Client: How can a small protein satisfy a site that mixes backbone hydrogen-bonding groups, greasy side chains and scattered charges? My target is a Streptomyces NAD(P)H-dependent oxidoreductase: MRSRPRQGGIGTLALVDQGHAVSIEVVELRALVGDVANQFVTGFAPPRLAAAIDAVTGSDGLIAVTPVFTASYSGLFKSFFDVIAPDALTGQPVLVAATGGTARHSLVLEHALRPLFAYLRAAVVPTAVYAASEDWGSGGDEYTDGLPARVRRAGGGLAALMAARPPRADPEDDVTALERQLADLRFD

The starting minibinder is: SIQTYRLTSEGEDFRLEVFLERDGDRTLEVVELLNPQGNPLFSVRFEADPDVPLDDRAKLRVIIAN

Co-folded model of the target and the binder:
């Protein structure tokens, strides 16, 4: 088990409220690039891509990370979302992060990414994390709203969206609630 | 163990790491993005409670377009 000193300034403990622990799985799109291309041609997702789509659409929260390629987010990033059913991510909590070689691309990435997730109707964390390789060096100065502060707000935002999400409707629970109401009607 | 995933952006190597961290009696699952110098750009921590059944755990997925 890797051990690292706690850092109160970057990344905070974010718990899913409601007493539930979290399980984490990473979906690496580079491993799926051939499968995505095959689905564009054939209309059918190969098994590994189908499993990845199911893992994403069945999740309670997403962290979506894209590099900068050609002044925008990755084409593979876009292509993965293109093969997901258009309503499958409605209401899905999403934290978006982008990495780039220069800080000036961060605003372009925010403007390019917002229409994508707005179209999907995802519940996007308002404070997105956009990072360049140089951010860490400048974020340690007297700047009060640097990368560490944005990271703290973004992590807390994801946890809050996941906690606020309505519980999944369970037909058994709905029937049980109705049965309790009927029992409370005292017919004697 | 640490699961490590590389992102190369404009010639710079970023890393995403997923690992377990001890915090007193608690175990935390950590998702961390590192810049090329190895400094964390973000770190998000969640409680890993082994007593909670798998079906009751919230499912967090991390999509990385490397």
């Amino acid at each position: 088990m890797r051990s690292r000193p706690r850092q109160g300034g970057i990344g905070t403990l974010a718990l899913v409220d409601q007493g539930h622990a979290v399980s984490i799985e990473v979906v690496e799109l580079r491993a799926l690039v051939g499968d995505v291309a095959n689905q564009f041609v054939t209309g059918f997702a190969p098994p590994r891509l189908a499993a990845a789509i199911d893992a994403v659409t069945g999740s309670d929260g997403l962290i979506a990370v894209t590099p900068v390629f050609t002044a925008s987010y990755s084409g593979l990033f876009k292509s993965f979302f293109d093969v997901i059913a258009p309503d499958a991510l409605t209401g899905q909590p999403v934290l978006v992060a982008a990495t780039g070689g220069t800080a000036r691309h961060s605003l372009v990435l925010e403007h390019a990414l917002r229409p994508l997730f707005a179209y999907l109707r995802a519940a996007v964390v308002p404070t997105a994390v956009y990072a360049a390789s140089e951010d860490w060096g400048s974020g340690g100065d007297e700047y009060t709203d640097g990368l560490p502060a944005r990271v703290r707000r973004a992590g807390g935002g994801l946890a809050a969206l996941m906690a606020a999400r309505p519980p999944r409707a369970d037909p058994e629970d709905d029937v049980t609630a109705l049965e309790r109401q009927l029992a409370d009607l005292r017919f004697d | 163990s640490i699961q490590t995933y590389r992102l190369t952006s404009e010639g710079e190597d970023f890393r995403l790491e997923v690992f377990l961290e001890r915090d007193g009696d608690r175990t935390l699952e950590v998702v961390e993005l590192l810049n090329p110098q190895g400094n964390p750009l973000f770190s998000v921590r969640f409680e890993a409670d082994p007593d909670v059944p798998l079906d009751d755990r919230a499912k967090l997925r991390v999509i990385i377009a490397n």

Consultant: It has to compensate for the water it displaces, pairing polar groups and fitting nonpolar surfaces together. The structures and binding effects here are all computed, so experiments might disagree. Residues are the binder's unless I assign them to the target.

Client: Is binding lost with Thr8Lys + Arg57Lys?

Consultant: No, predicted binding improves, and this becomes the parent sequence. Position 8 still grazes target Pro67 and Phe69, and loop residue 57 still rests against target Ala21, Val22 and Ser23. These unchanged contacts don't explain the gain, though new nonpolar packing elsewhere may contribute.

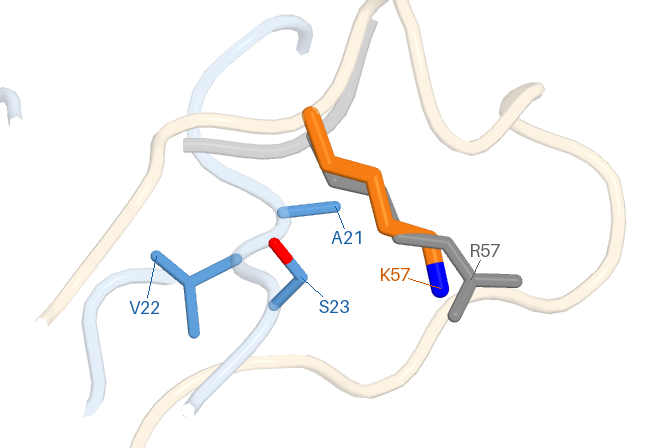
Arg57Lys, old side chain gray and new orange, beside target Ala21, Val22 and Ser23 in blue. Each close-up shows one of several predicted models, with close polar atoms joined by dashes; the text counts only contacts that most of the models share.

Client: Is the Glu32Asp + Ile63Asp variant a poorer binder than the parent sequence?

Consultant: Yes, far poorer in the prediction, with no reliable placement. Glu32 only brushes the target, but Ile63, in strand 5, nestles among target Leu29, Val56, Leu62 and Phe81. Burying a charge there is the likelier problem, although neither replacement is isolated.

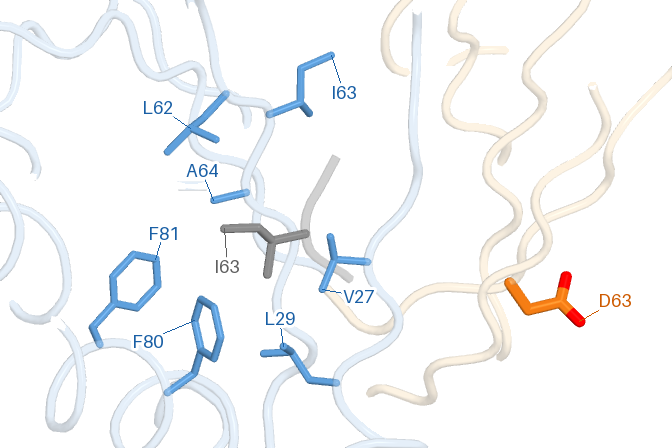
Ile63Asp, overlaid on the parent's pose, near target Leu29, Leu62 and Phe81.

Client: Suppose Val62Phe were present. Would binding suffer?

Consultant: Yes, it is expected to. This strand 5 residue keeps its backbone hydrogen bonds to target Glu25 and Val27 and adds contact with target Ile24, but Ser9, Val31 and Leu33 lose packing. The ring may crowd the interface.

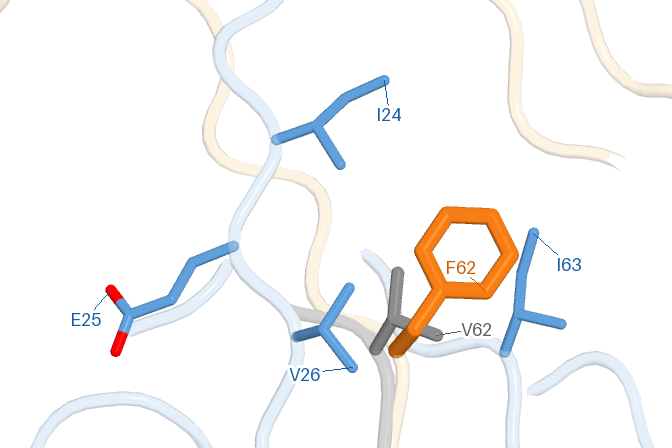
Val62Phe with target Ile24, Glu25, Val26 and Ile63.

Client: Does Leu33Gly + Leu41Lys weaken the interaction?

Consultant: Yes, the modelled interaction weakens greatly, leaving no dependable pose. In the parent, Leu33 in strand 3 covers target Val65 and Thr99, and Leu41 in strand 4 meets target Ala131 and Trp136. Removing one side chain and charging the other probably undoes that packing.

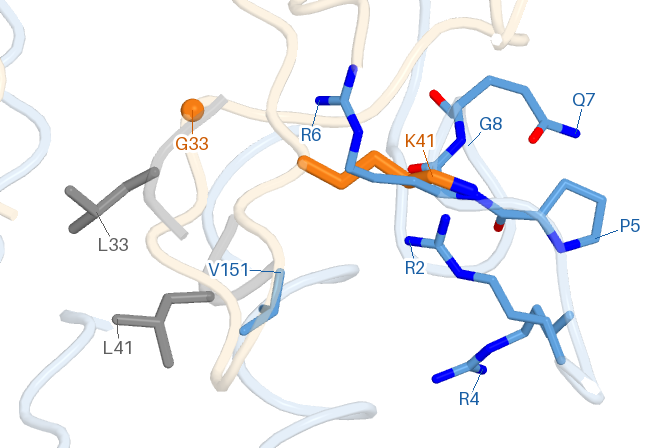
Leu33Gly + Leu41Lys, overlaid on the parent's pose, with target Arg4, Arg6 and Val151.

Client: Does binding decline with Val44Leu?

Consultant: No, computed binding improves, so leucine joins the parent sequence. This strand 4 position lightly touches target Ile63, Leu95 and Gly155, and now Val151 too. The longer side chain may fill nonpolar space better, though these contacts are faint.

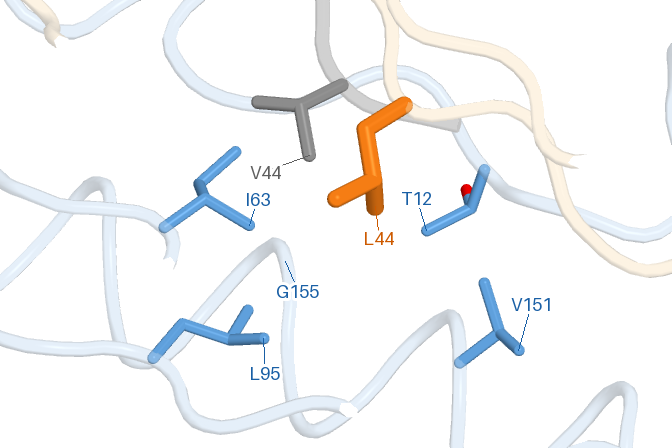
Val44Leu among target Ile63, Leu95, Val151 and Gly155.

Client: Is the Lys59Arg variant a poorer binder?

Consultant: No, it is predicted to be equivalent, and the parent stays. Packing against target Ser59 disappears and target Arg168 is close, but the backbone bonds from strand 5 to target Asp60 and Gly61 persist.

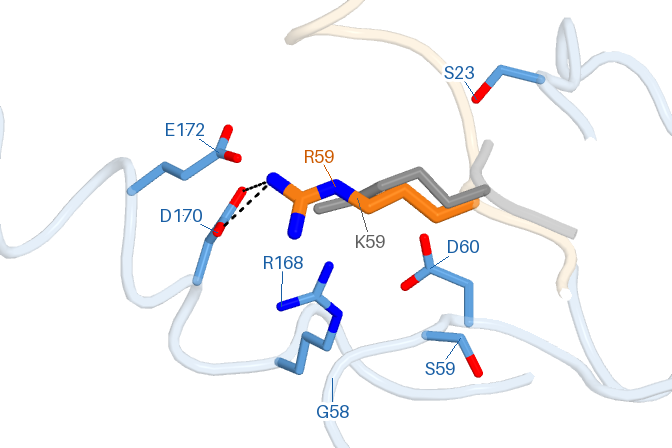
Lys59Arg near target Ser59, Asp60 and Arg168.

Client: Suppose Leu7Ile were present. Would this be a poorer binder?

Consultant: No, about as good in the model, so Leu7 remains. Either isomer lies against target Pro67 from strand 1, suggesting that branching matters little here.

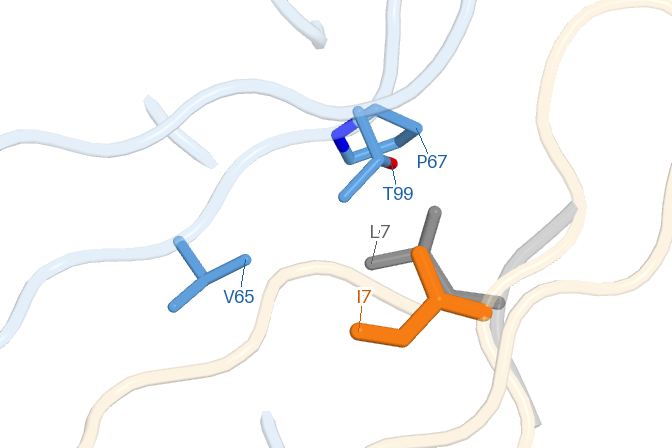
Leu7Ile beside target Val65, Pro67 and Thr99.

Client: Does Glu10Ile weaken the interaction?

Consultant: Yes, the predicted loss is large. Loop residue Glu10 touches target Val68 and hydrogen-bonds to target His105 and the backbone of target Gly101. Isoleucine's side chain cannot accept those bonds and finds no lasting contact. The binder shifts, suggesting that glutamate holds it in position.

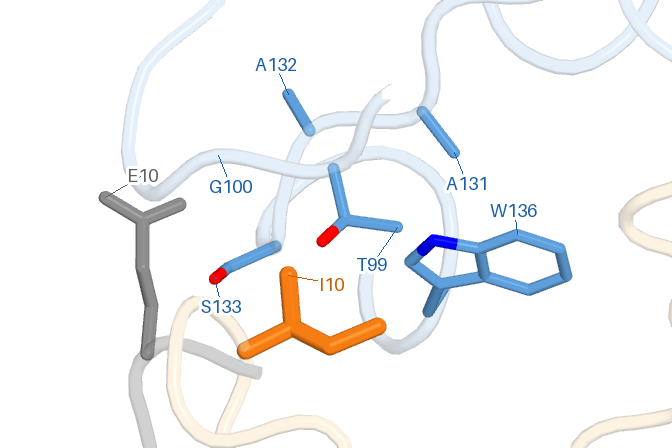
Glu10Ile, with the parent overlaid on the new pose, near target Thr99, Gly100 and Ser133.

Client: Is binding lost with Lys59Ile + Arg61His?

Consultant: No, predicted binding is preserved, and the parent is kept. Histidine gives up the salt bridge to target Glu25 but still lies against it and reaches target Val27. Both strand 5 positions retain their backbone bonds, which may matter more than charge.

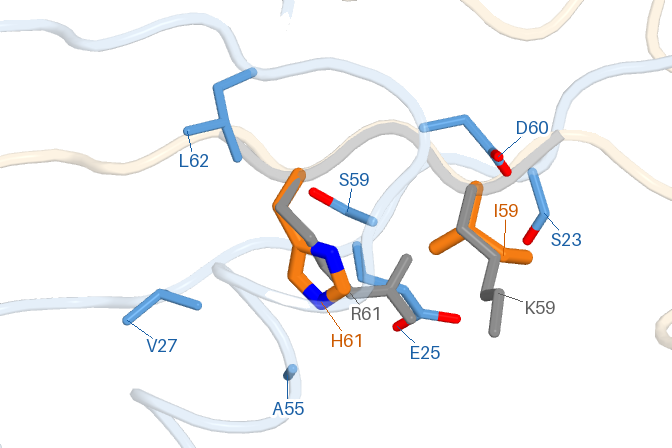
Lys59Ile + Arg61His with target Glu25, Val27, Ser59 and Asp60.

Client: Is the Phe19Tyr + Phe46Tyr variant a poorer binder?

Consultant: Yes, poorer as modelled. Position 19, in strand 2, gains contact with target Arg2, while position 46, in strand 4, trades target Ile24 for Ala14. A hydroxyl may suit the greasy surroundings of 46 badly, but this pair cannot establish that.

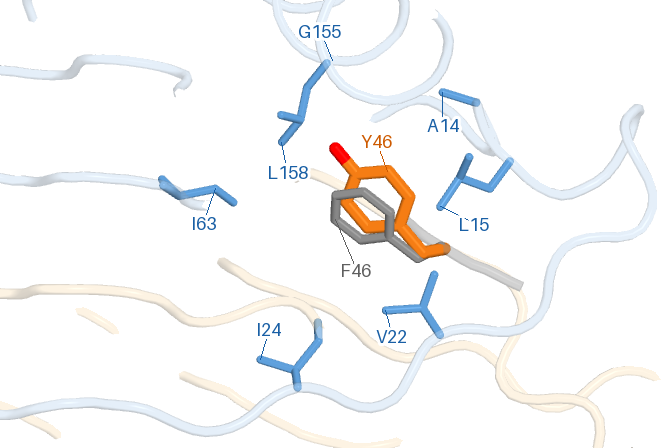
Phe46Tyr among target Ala14, Val22 and Ile24.

Client: Suppose Glu29Lys + Leu60Phe were present. Would binding suffer?

Consultant: Yes, severely in the prediction, and the pose becomes uncertain. Glu29 in strand 3 touches target Ile24, while Leu60 in strand 5 sits among target Val22, Ile24, Ile63 and Met162. An oversized ring, the charge reversal or both could be responsible.

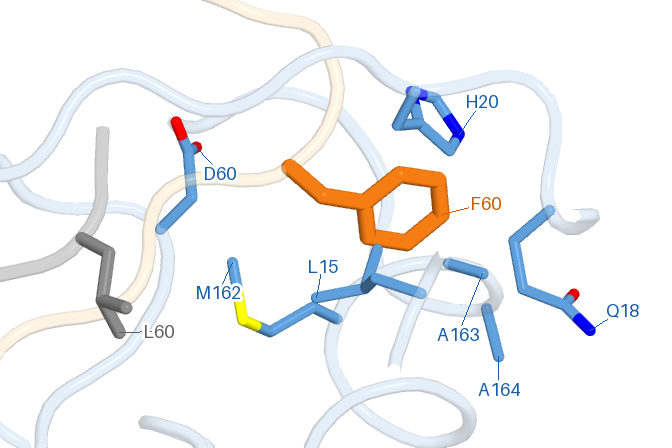
Leu60Phe, overlaid on the parent's pose, near target Leu15, His20 and Met162.

Client: Does Ile64Val weaken the interaction?

Consultant: No, the computed interaction is essentially unaffected, and Ile64 stays. Valine keeps strand 5's backbone bonds to target Val27 and Leu29 and its contact with target Glu28, so the extra carbon seems dispensable.

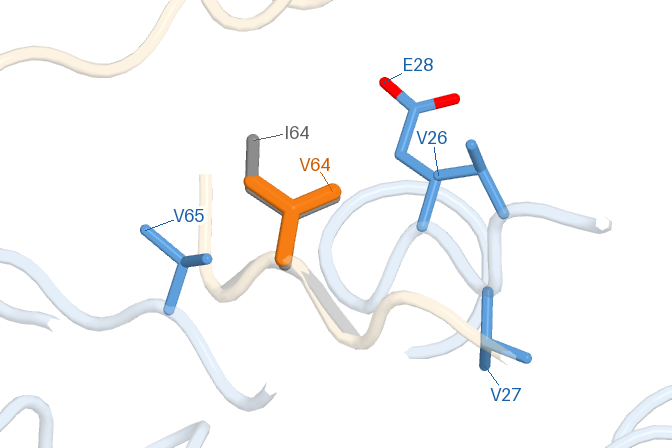
Ile64Val beside target Val26, Val27 and Glu28.

Client: Is binding lost with Glu32Ala + Asn66His?

Consultant: Yes, predicted binding declines. Position 32 loses only a glancing contact with target Arg6. Terminal Asn66 hydrogen-bonds to target Glu28 and the backbone of target Arg30, whereas histidine merely leans on them. That plausibly costs more, though the replacements come together.

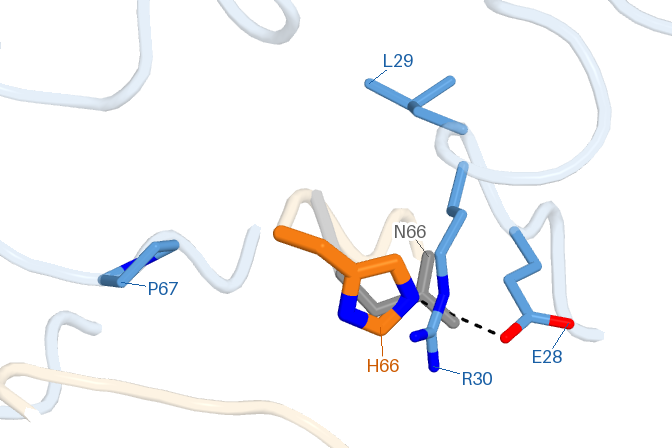
Asn66His with target Glu28, Leu29 and Arg30.

Client: Is the Tyr5Val variant a poorer binder?

Consultant: No, it is modelled as equivalent, leaving the parent unchanged. This strand 1 residue keeps target Glu28 but releases target Val26, which Gln3 and Val18 now touch, perhaps compensating.

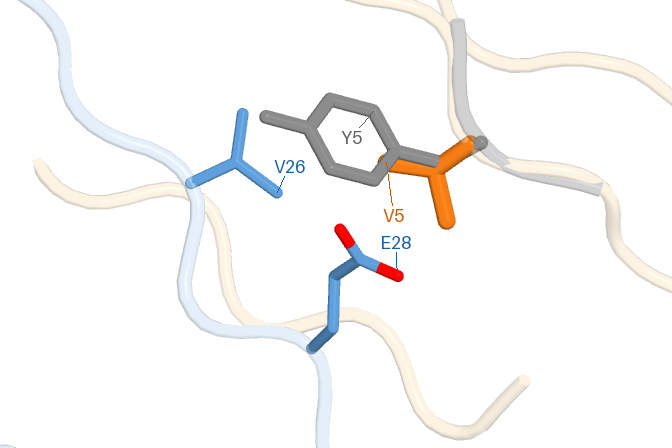
Tyr5Val beside target Val26 and Glu28.

Client: Suppose Leu60Val were present. Would this be a poorer binder?

Consultant: No, a better one by prediction, and it becomes the parent sequence. Valine drops target Gly61 and Leu62 but keeps its other nonpolar neighbors and backbone bonds. Elsewhere, Ser43 gains a backbone bond to target Ala14, and Glu17 a salt bridge to target Arg4. A compact, strand-favoring residue may let the chains settle together.

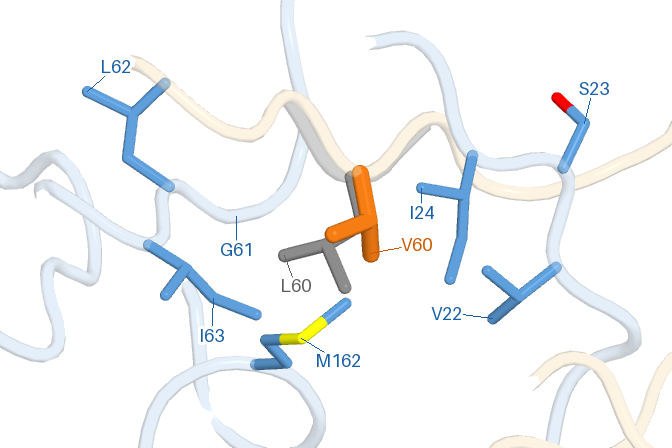
Leu60Val among target Val22, Ile24, Ile63 and Met162.

Client: Does Phe19Tyr alone weaken the interaction?

Consultant: No, predicted binding is essentially unchanged, so Phe19 stays. The ring exchanges target Arg4 for Arg2. This points to Phe46Tyr as the earlier pair's liability, although the parent now differs.

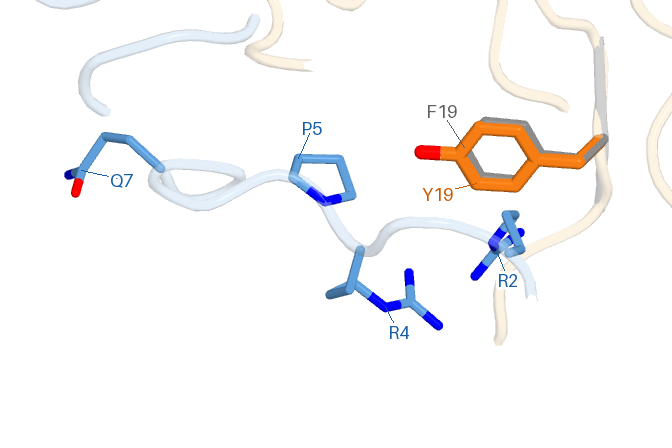
Phe19Tyr near target Arg2 and Arg4.

Client: Which design comes out best, and what does this target want?

Consultant: Thr8Lys + Val44Leu + Arg57Lys + Leu60Val, predicted to bind far better than the start: SIQTYRLKSEGEDFRLEVFLERDGDRTLEVVELLNPQGNPLFSLRFEADPDVPLDDKAKVRVIIAN

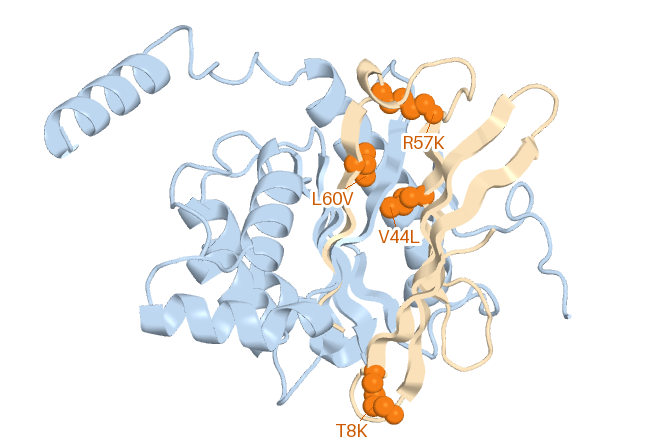
The final complex, target pale blue and binder pale orange, with side chains that differ from the start as orange spheres.

Consultant: The predictions favor a strand, residues 58 to 64, whose backbone pairs with target strands on both sides. Its nonpolar contacts suit aliphatic side chains: valine at 60 and 62, isoleucine at 63. Around it, they favor leucine at 44 and, judging from paired replacements, leucines at 33 and 41 and phenylalanine at 46. Glu10 and probably Asn66 supply useful polar groups, though Glu10's hydrogen bonds are not evident in the final model. Positions 5, 7, 19, 59, 61 and 64 tolerate the replacements tried. Avoid a greasy residue at 10, a ring at 62 and, less certainly, bulk at 60 or charges and hydroxyls in the nonpolar patches.